User: The target is quinol monooxygenase YgiN from Paracidovorax valerianellae.

Target sequence: MPLPMTMTAAHVLISFTARPEAATTFQALMAQVRHDLPAVPGCRSVRVFTQHDDPCKVTLLETWASVAAHQAHIAQVVSSGAWDALAAHLSEAPESRYLNEMAD

Starting nanobody, numbered sequentially along its chain: QVQLVEYGGGSVQAGGYLRLSCVASGSISSINLMGWYRQAPGKERELVASIVTEDITDYADSVKGRFTISRDNAKNTVYLQMNSLKPEDTAVYYCAALRLSKDFKVYWGQGTQVTVSS

Co-folded model of the target and the binder:
């Protein structure tokens, strides 16, 4: 018989680089994401950071119920076309990494 | 659910102007980003202009100073004023509405052709 599946929280660090002329627009969009992303199913929290000396750089630290929940969200963002619309404001592909939280 | 319909495309001589409008079937006050994108034959779709608020806009370098995006939430409409048109502006222009609040959903219009003759 199968064991119960326990979903382990996923922590994601995502770094964006906006085109210089789009930096203000992209920060406004990321401020909205900061407010609204937690309402997406499976998202537990988001923190949004601007880089100290570069207004084009925005980094998100997200916590999701599981890797699967995060990947489902990403798949929807891509398949809906929303990613292409957002990415038009960027000068390079974002970097993202799953992170493990160190205990104690 | 939002449906978008573009209006105002057509043919014009270089140096001319056109105004595109994009009428939404629902309120756009909850939409985080409205934008105009264009696609010329054999090329990828590219951003032309986007708007979050009347004060927060972005433009492609190739249209900056010539095109102006605006939105009128009371009329559920987004506009693109295109001045000093060039043959390289020839493309199908698409309106897009991006909602980030619940599901990261984008809505696209069907597109309207803009043709600029030398």

Model: Every structure and binding outcome discussed here is a computed prediction, not a measurement.

User: What happens when the nanobody's serine 50 is changed to leucine?

Model: This is predicted to impair binding greatly. In the starting design, Ser50 in CDR2 hydrogen-bonds to the target's His89. Leucine cannot make that bond and needs more room, which may be why the mutant has no reliable pose.

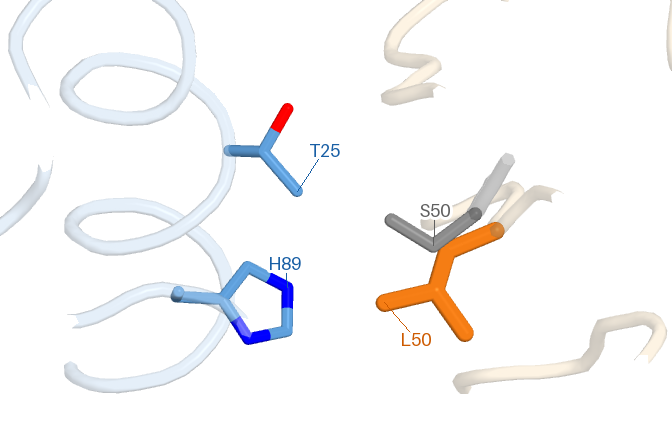
Serine 50 to leucine near the target's Thr25 and His89, with the old side chain gray, the new one orange and target residues blue. Throughout, dashed lines are the polar contacts of just the one model drawn; the text goes by what most predictions agree on, which may be fewer bonds.

User: What about isoleucine 56 to aspartate with aspartate 103 to isoleucine?

Model: The pair is predicted to impair binding severely. Ile56 in CDR2 rests on the target's Thr24, Thr25 and Ala28, while Asp103 in CDR3 bonds through its backbone to the target's Gln76. The mutant's placement is uncertain. A charge may suit Ile56's patch poorly, but either substitution could be responsible.

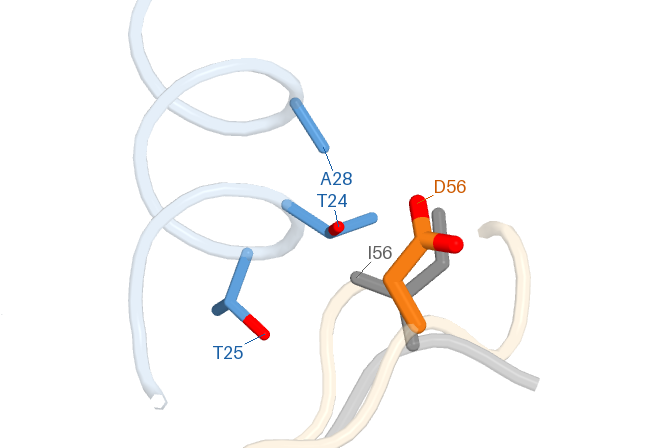
Isoleucine 56 to aspartate beside the target's Thr24, Thr25 and Ala28.

User: And valine 52 to tryptophan?

Model: Binding is predicted to be greatly impaired. Val52 in CDR2 only grazes the target's Thr25, Ala28 and Leu29. No dependable pose emerges with tryptophan, suggesting that the gap against this helix is too small for it.

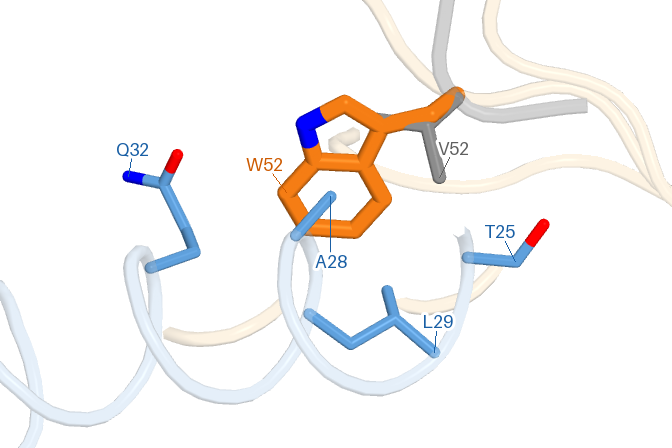
Valine 52 to tryptophan, overlaid on the earlier design's pose, with the target's Thr25, Ala28, Leu29 and Gln32.

User: How does threonine 57 to valine fare with phenylalanine 104 to aspartate?

Model: This mutant is predicted to impair binding. Thr57 in CDR2 makes a backbone hydrogen bond to the target's Thr25. Phe104 in CDR3 nestles among the target's Val33, Leu37, Val40, His73 and Val77, its backbone bonding to Ser80. The new pose is unresolved. A charge in that largely nonpolar pocket is the likelier problem, though the substitutions are not tested separately.

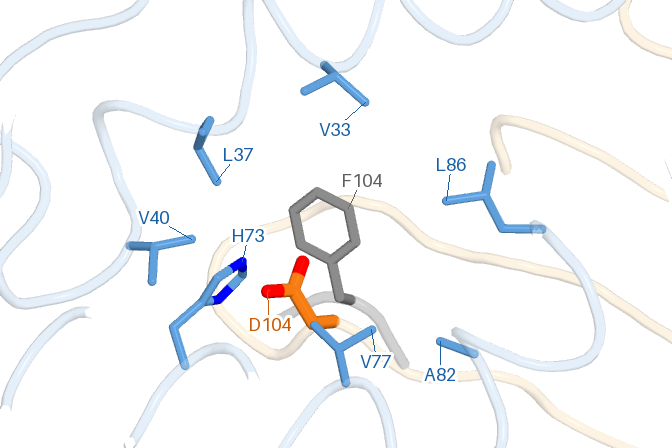
Phenylalanine 104 to aspartate among the target's Val33, Leu37, Val40, His73 and Val77.

User: What does phenylalanine 104 to tyrosine do?

Model: It is predicted to impair binding. Tyrosine keeps the target's His73 and Val77 and the backbone bond to Ser80, and reaches Ala82, but loses Val33, Leu37 and Val40. The nanobody's Leu98 also gains contact with the target's Ala85. The hydroxyl probably keeps the ring out of the pocket's nonpolar end.

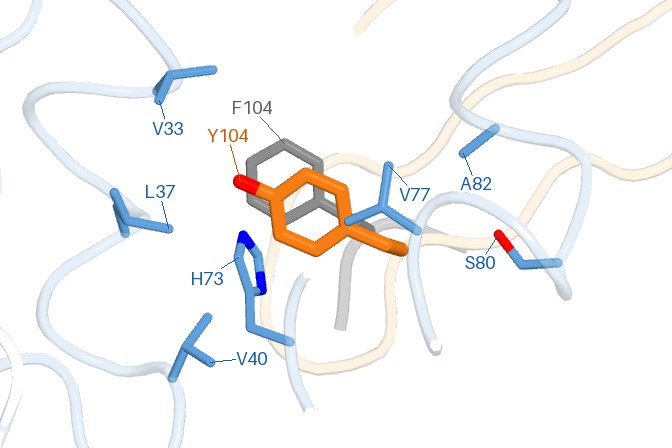
Phenylalanine 104 to tyrosine with the target's Val33, Leu37, Val40, His73, Val77 and Ala82.

User: And leucine 33 to glycine?

Model: Impaired binding is the prediction. Leu33 in CDR1 lies against the target's Leu29, and the mutant cannot be placed with confidence. Glycine removes the side chain behind that hydrophobic contact and may also loosen the loop.

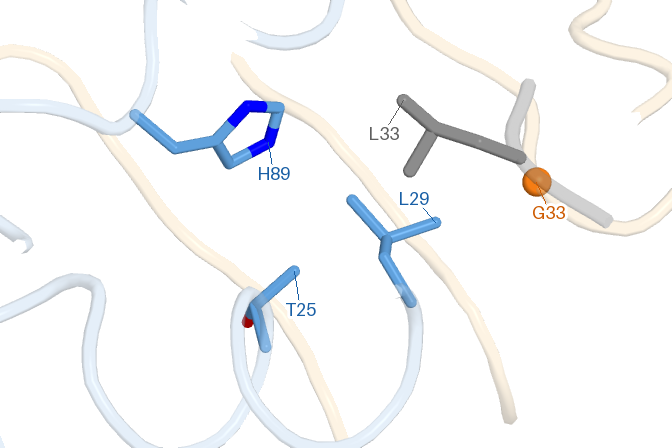
Leucine 33 to glycine near the target's Thr25, Leu29 and His89.

User: What about leucine 33 to tyrosine with aspartate 58 to asparagine?

Model: Together they are predicted to impair binding. Tyr33 still meets the target's Leu29 and adds packing and a hydrogen bond with His89. In CDR2, Asn58 gives up aspartate's salt bridge to the target's Arg19 and its contact with His89, instead bonding to Ala22's backbone and touching Ala22 and Thr25.

Elsewhere, the nanobody's Leu47 leaves the target's Ala88, Ile56 leaves Thr25, and Phe104 loses its bond to Ser80. These losses seem to outweigh the new bonds, so the starting design remains the running best.

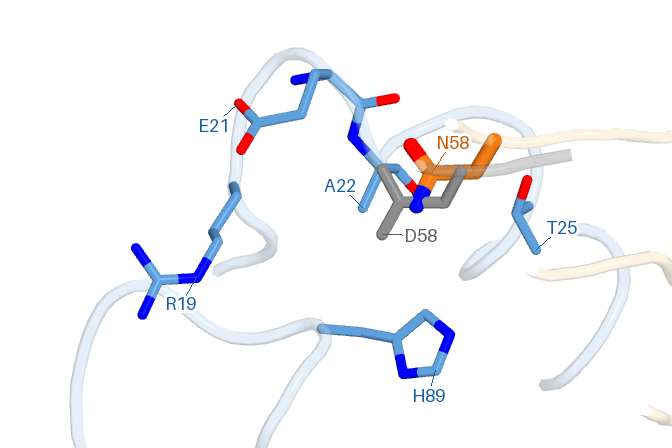
Aspartate 58 to asparagine with the target's Arg19, Ala22, Thr25 and His89.

User: And aspartate 58 to tyrosine with phenylalanine 104 to tryptophan?

Model: This mutant is predicted to improve binding greatly and becomes the running best. Tyr58 trades the salt bridge for broad packing across the target's Arg19, Glu21, Ala22, Thr25 and His89. Trp104 retains all of phenylalanine's contacts and extends to the target's Asp36. The nanobody's Lys105 now touches the target's Ser80, although Tyr37 loses its bond and packing with Ala85, and Leu100 leaves Leu29.

The larger rings plausibly cover their sites more fully, but neither can be credited alone. Both are carried forward.

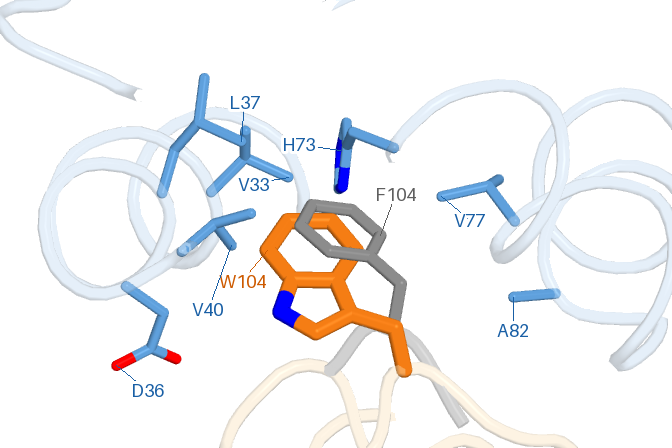
Phenylalanine 104 to tryptophan among the target's Val33, Asp36, Leu37, Val40, His73 and Val77.

User: How about valine 52 to threonine with isoleucine 56 to serine?

Model: Against the new running best, they are predicted to impair binding sharply. Val52 now packs against the target's Ala28 and Leu29, whereas threonine only brushes Thr25 and Ala28. Ser56 swaps isoleucine's packing on the target's Thr24, Thr25 and Ala28 for a hydrogen bond to Thr25.

The nanobody's Tyr37 regains its bond to the target's Ala85, and Leu100 returns to Leu29, but Trp104 loses Asp36 and Val40, and Lys105 loses Ser80. This helix face appears to prefer nonpolar cover to hydroxyl groups.

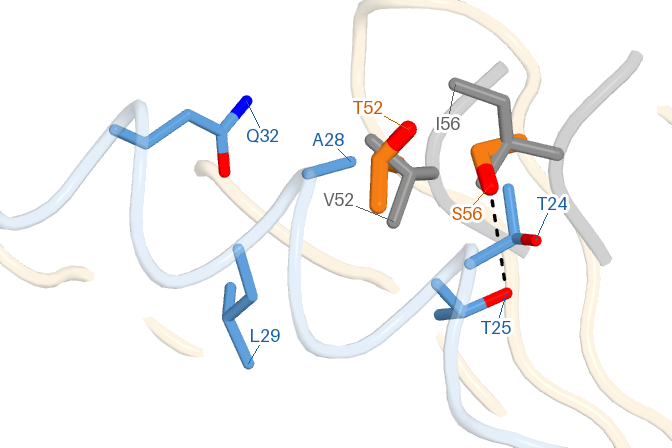
Isoleucine 56 to serine and valine 52 to threonine along the target's Thr24, Thr25, Ala28 and Leu29.

User: What follows from leucine 100 to alanine?

Model: It is predicted to impair binding greatly. In the running best, Leu100 in CDR3 leans on the target's Gln32 and Val33, while alanine hardly reaches Asp36 and Val40. The nanobody's Asn32 gains a bond to the target's Asp36 and Tyr37 returns to Ala85, but Tyr58 loses Arg19 and His89, and Leu98 loses Leu86. Leucine's bulk may help seat the whole interface.

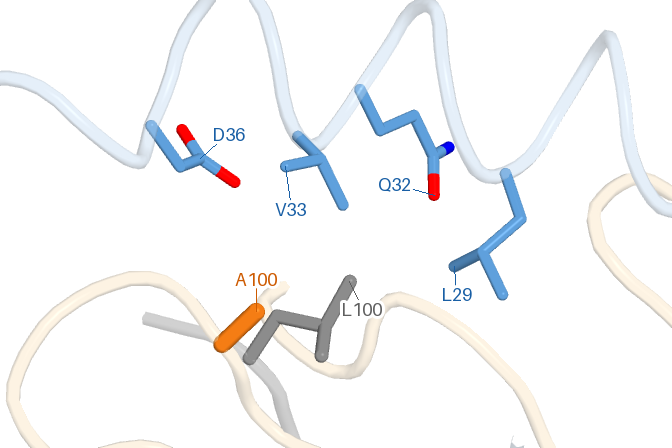
Leucine 100 to alanine beside the target's Leu29, Gln32, Val33 and Asp36.

User: And leucine 33 to proline?

Model: Here binding is predicted to be severely impaired, and no trustworthy pose results. Proline probably cannot reproduce leucine's contact with the target's Leu29, and its ring may distort the backbone.

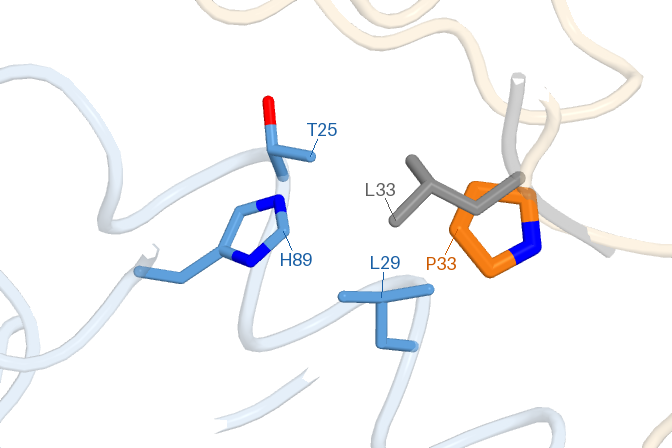
Leucine 33 to proline near the target's Thr25, Leu29 and His89.

User: What about leucine 33 to valine with leucine 98 to tryptophan?

Model: The combination is predicted to impair binding greatly. Leu33 contacts the target's Leu29, and Leu98 in CDR3 sits on the target's Ala82 and Leu86. Valine may fall short or tryptophan may crowd the helix, but with the pose uncertain, contacts cannot settle it.

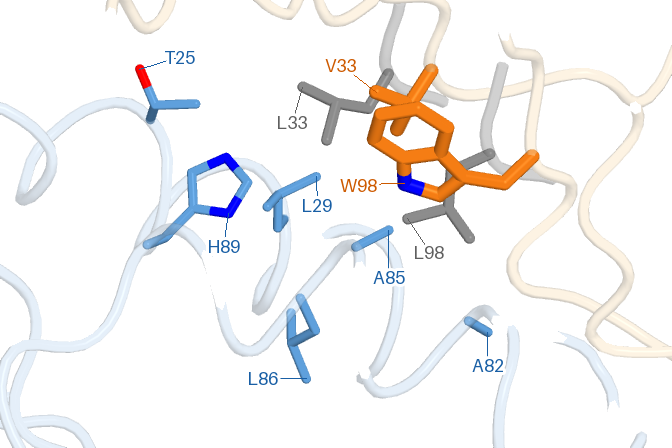
Leucine 98 to tryptophan and leucine 33 to valine with the target's Leu29, Ala82, Ala85 and Leu86.

User: And leucine 33 to serine with tryptophan 104 to histidine?

Model: These are predicted to impair binding heavily, leaving no convincing pose. Both put smaller, more polar side chains against hydrophobic target surface, at Leu29 and in the pocket around Val33, Leu37 and Val77. Either could account for the loss.

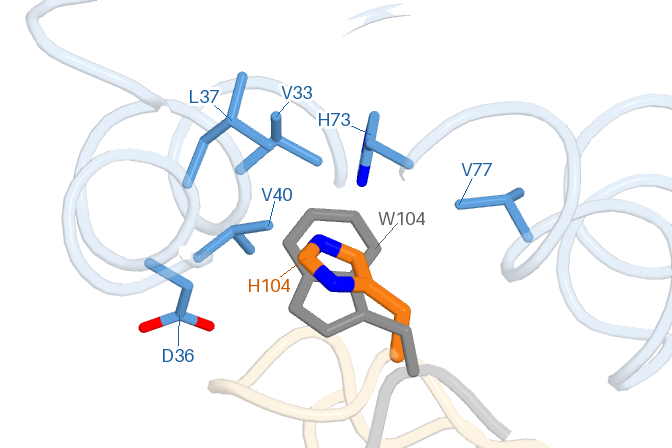
Tryptophan 104 to histidine among the target's Val33, Leu37, Val40, His73 and Val77.

User: How does tyrosine 58 to lysine fare?

Model: Greatly impaired binding is predicted, with no settled pose. Lysine lacks the flat ring that covers the target's surface from Arg19 to His89. Although it could pair with the target's Glu21, its positive charge may be repelled by Arg19.

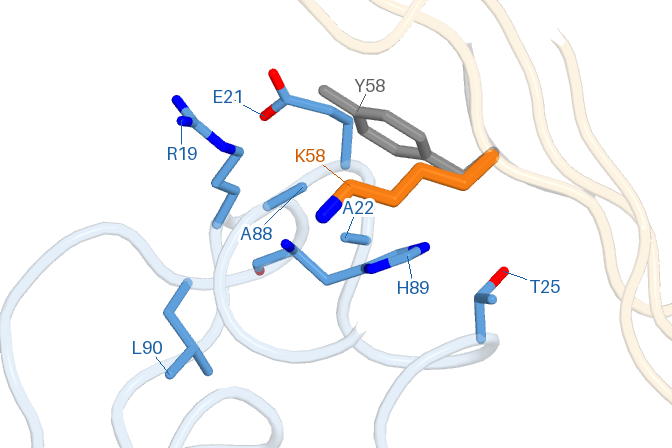
Tyrosine 58 to lysine, overlaid on the earlier design's pose, with the target's Arg19, Glu21, Ala22, Thr25 and His89.

User: What does valine 106 to leucine do?

Model: It is predicted to improve binding, and this mutant becomes the running best. Like valine, Leu106 in CDR3 forms a backbone-to-backbone hydrogen bond with the target's Ser80 and touches Gly81, but its other contact moves from Ala82 to Ala85. The nanobody's Leu98 also picks up the target's Ala85. The longer side chain seems to cover this stretch of small residues better.

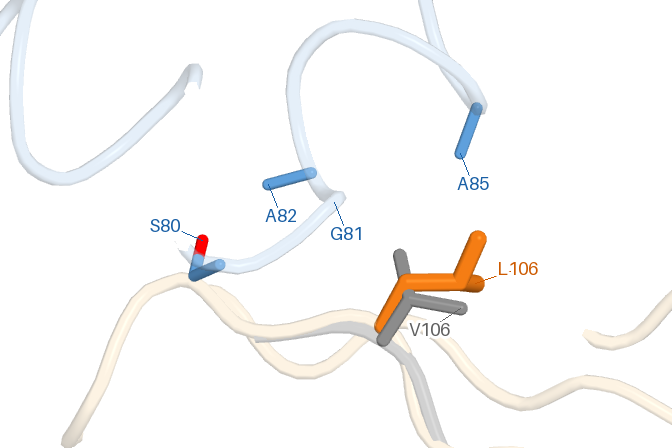
Valine 106 to leucine beside the target's Ser80, Gly81, Ala82 and Ala85.

User: And asparagine 32 to alanine with isoleucine 56 to valine?

Model: Binding is predicted to stay about the same, so neither is carried forward. Ala32 in CDR1 loses asparagine's hydrogen bond to the target's Gln32 but still touches it. Val56 keeps isoleucine's contacts with the target's Thr24 and Thr25. The bond appears dispensable, and a slightly smaller nonpolar residue seems adequate at 56.

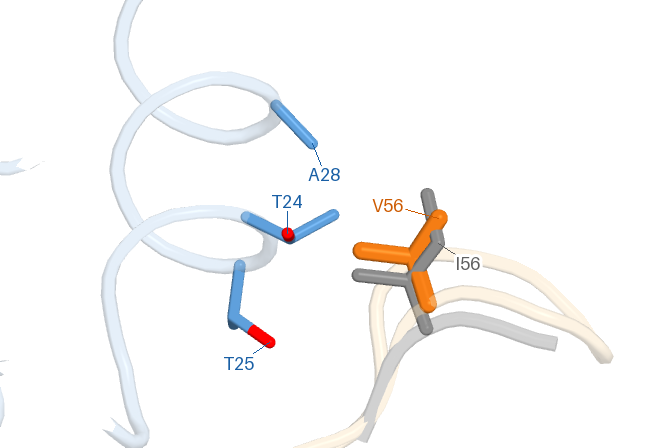
Isoleucine 56 to valine beside the target's Thr24, Thr25 and Ala28.

User: What about tyrosine 58 to asparagine with tryptophan 104 to valine?

Model: This is predicted to impair binding greatly. Of the rings' packing partners on the target, Asn58 keeps only Ala22 and Thr25, and Val104 only Val77. The backbone bonds from the nanobody's residues 103 and 104 disappear, as does Lys105's contact with the target's Ser80. The nanobody's Asn32 trades packing on the target's Gln32 for a bond to Asp36, and Leu100 meets Leu29, but this apparently cannot replace the rings.

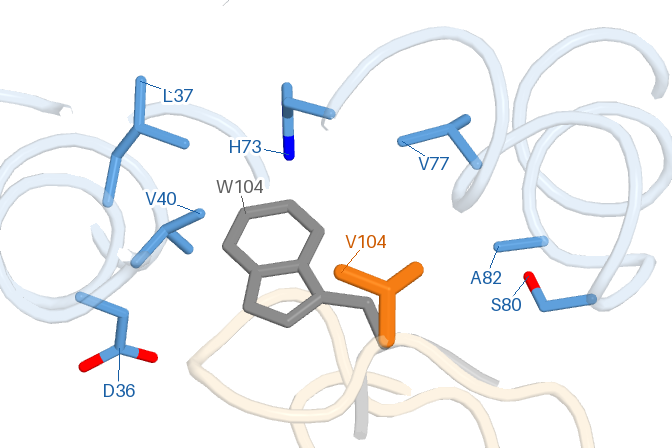
Tryptophan 104 to valine with the target's Asp36, Leu37, Val40, His73, Val77 and Ser80.

User: Which design is best overall?

Model: It is the one carrying aspartate 58 to tyrosine, phenylalanine 104 to tryptophan and valine 106 to leucine. It is predicted to bind far better than the starting design, with a confidently modelled interface.

Final sequence: QVQLVEYGGGSVQAGGYLRLSCVASGSISSINLMGWYRQAPGKERELVASIVTEDITYYADSVKGRFTISRDNAKNTVYLQMNSLKPEDTAVYYCAALRLSKDWKLYWGQGTQVTVSS

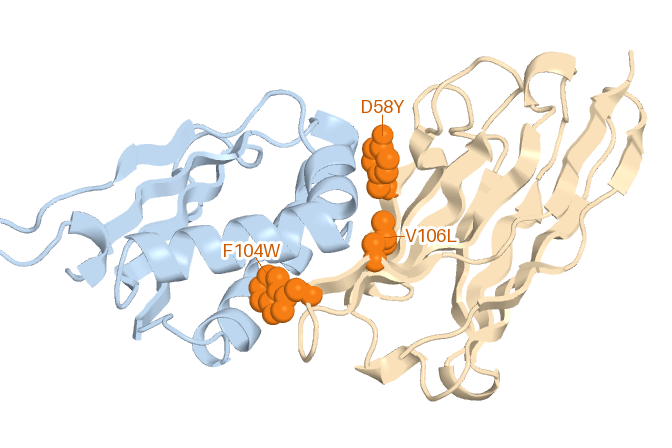
The final complex, with the target pale blue, the nanobody pale orange and side chains that differ from the start as orange spheres.

User: What does this target want from a binder?

Model: The predictions favor large aromatic side chains at both ends of a mostly hydrophobic interface. The nanobody's Trp104 fills the target's pocket lined by Val33, Leu37, Val40, His73 and Val77, while Tyr58 spreads over Arg19, Glu21, Ala22, Thr25 and His89.

Around them, they favor medium-sized nonpolar residues: the nanobody's Leu33 and Val52 at the target's Leu29, isoleucine or valine at 56 on Thr24 and Thr25, and Leu98 and Leu106 around Ala85. Leucine is also preferred to alanine at 100, though the final contacts do not explain why. The best design keeps a small hydrogen-bonding Ser50 beside the target's His89, along with backbone bonds to Thr25, Gln76 and Ser80.

The predictions disfavor leucine at 50, tryptophan at 52, glycine or proline at 33, lysine at 58 and tyrosine at 104. Paired substitutions further suggest avoiding small or charged residues at 104 and polar ones at 52 and 56, since new hydrogen bonds do not appear to repay lost packing here.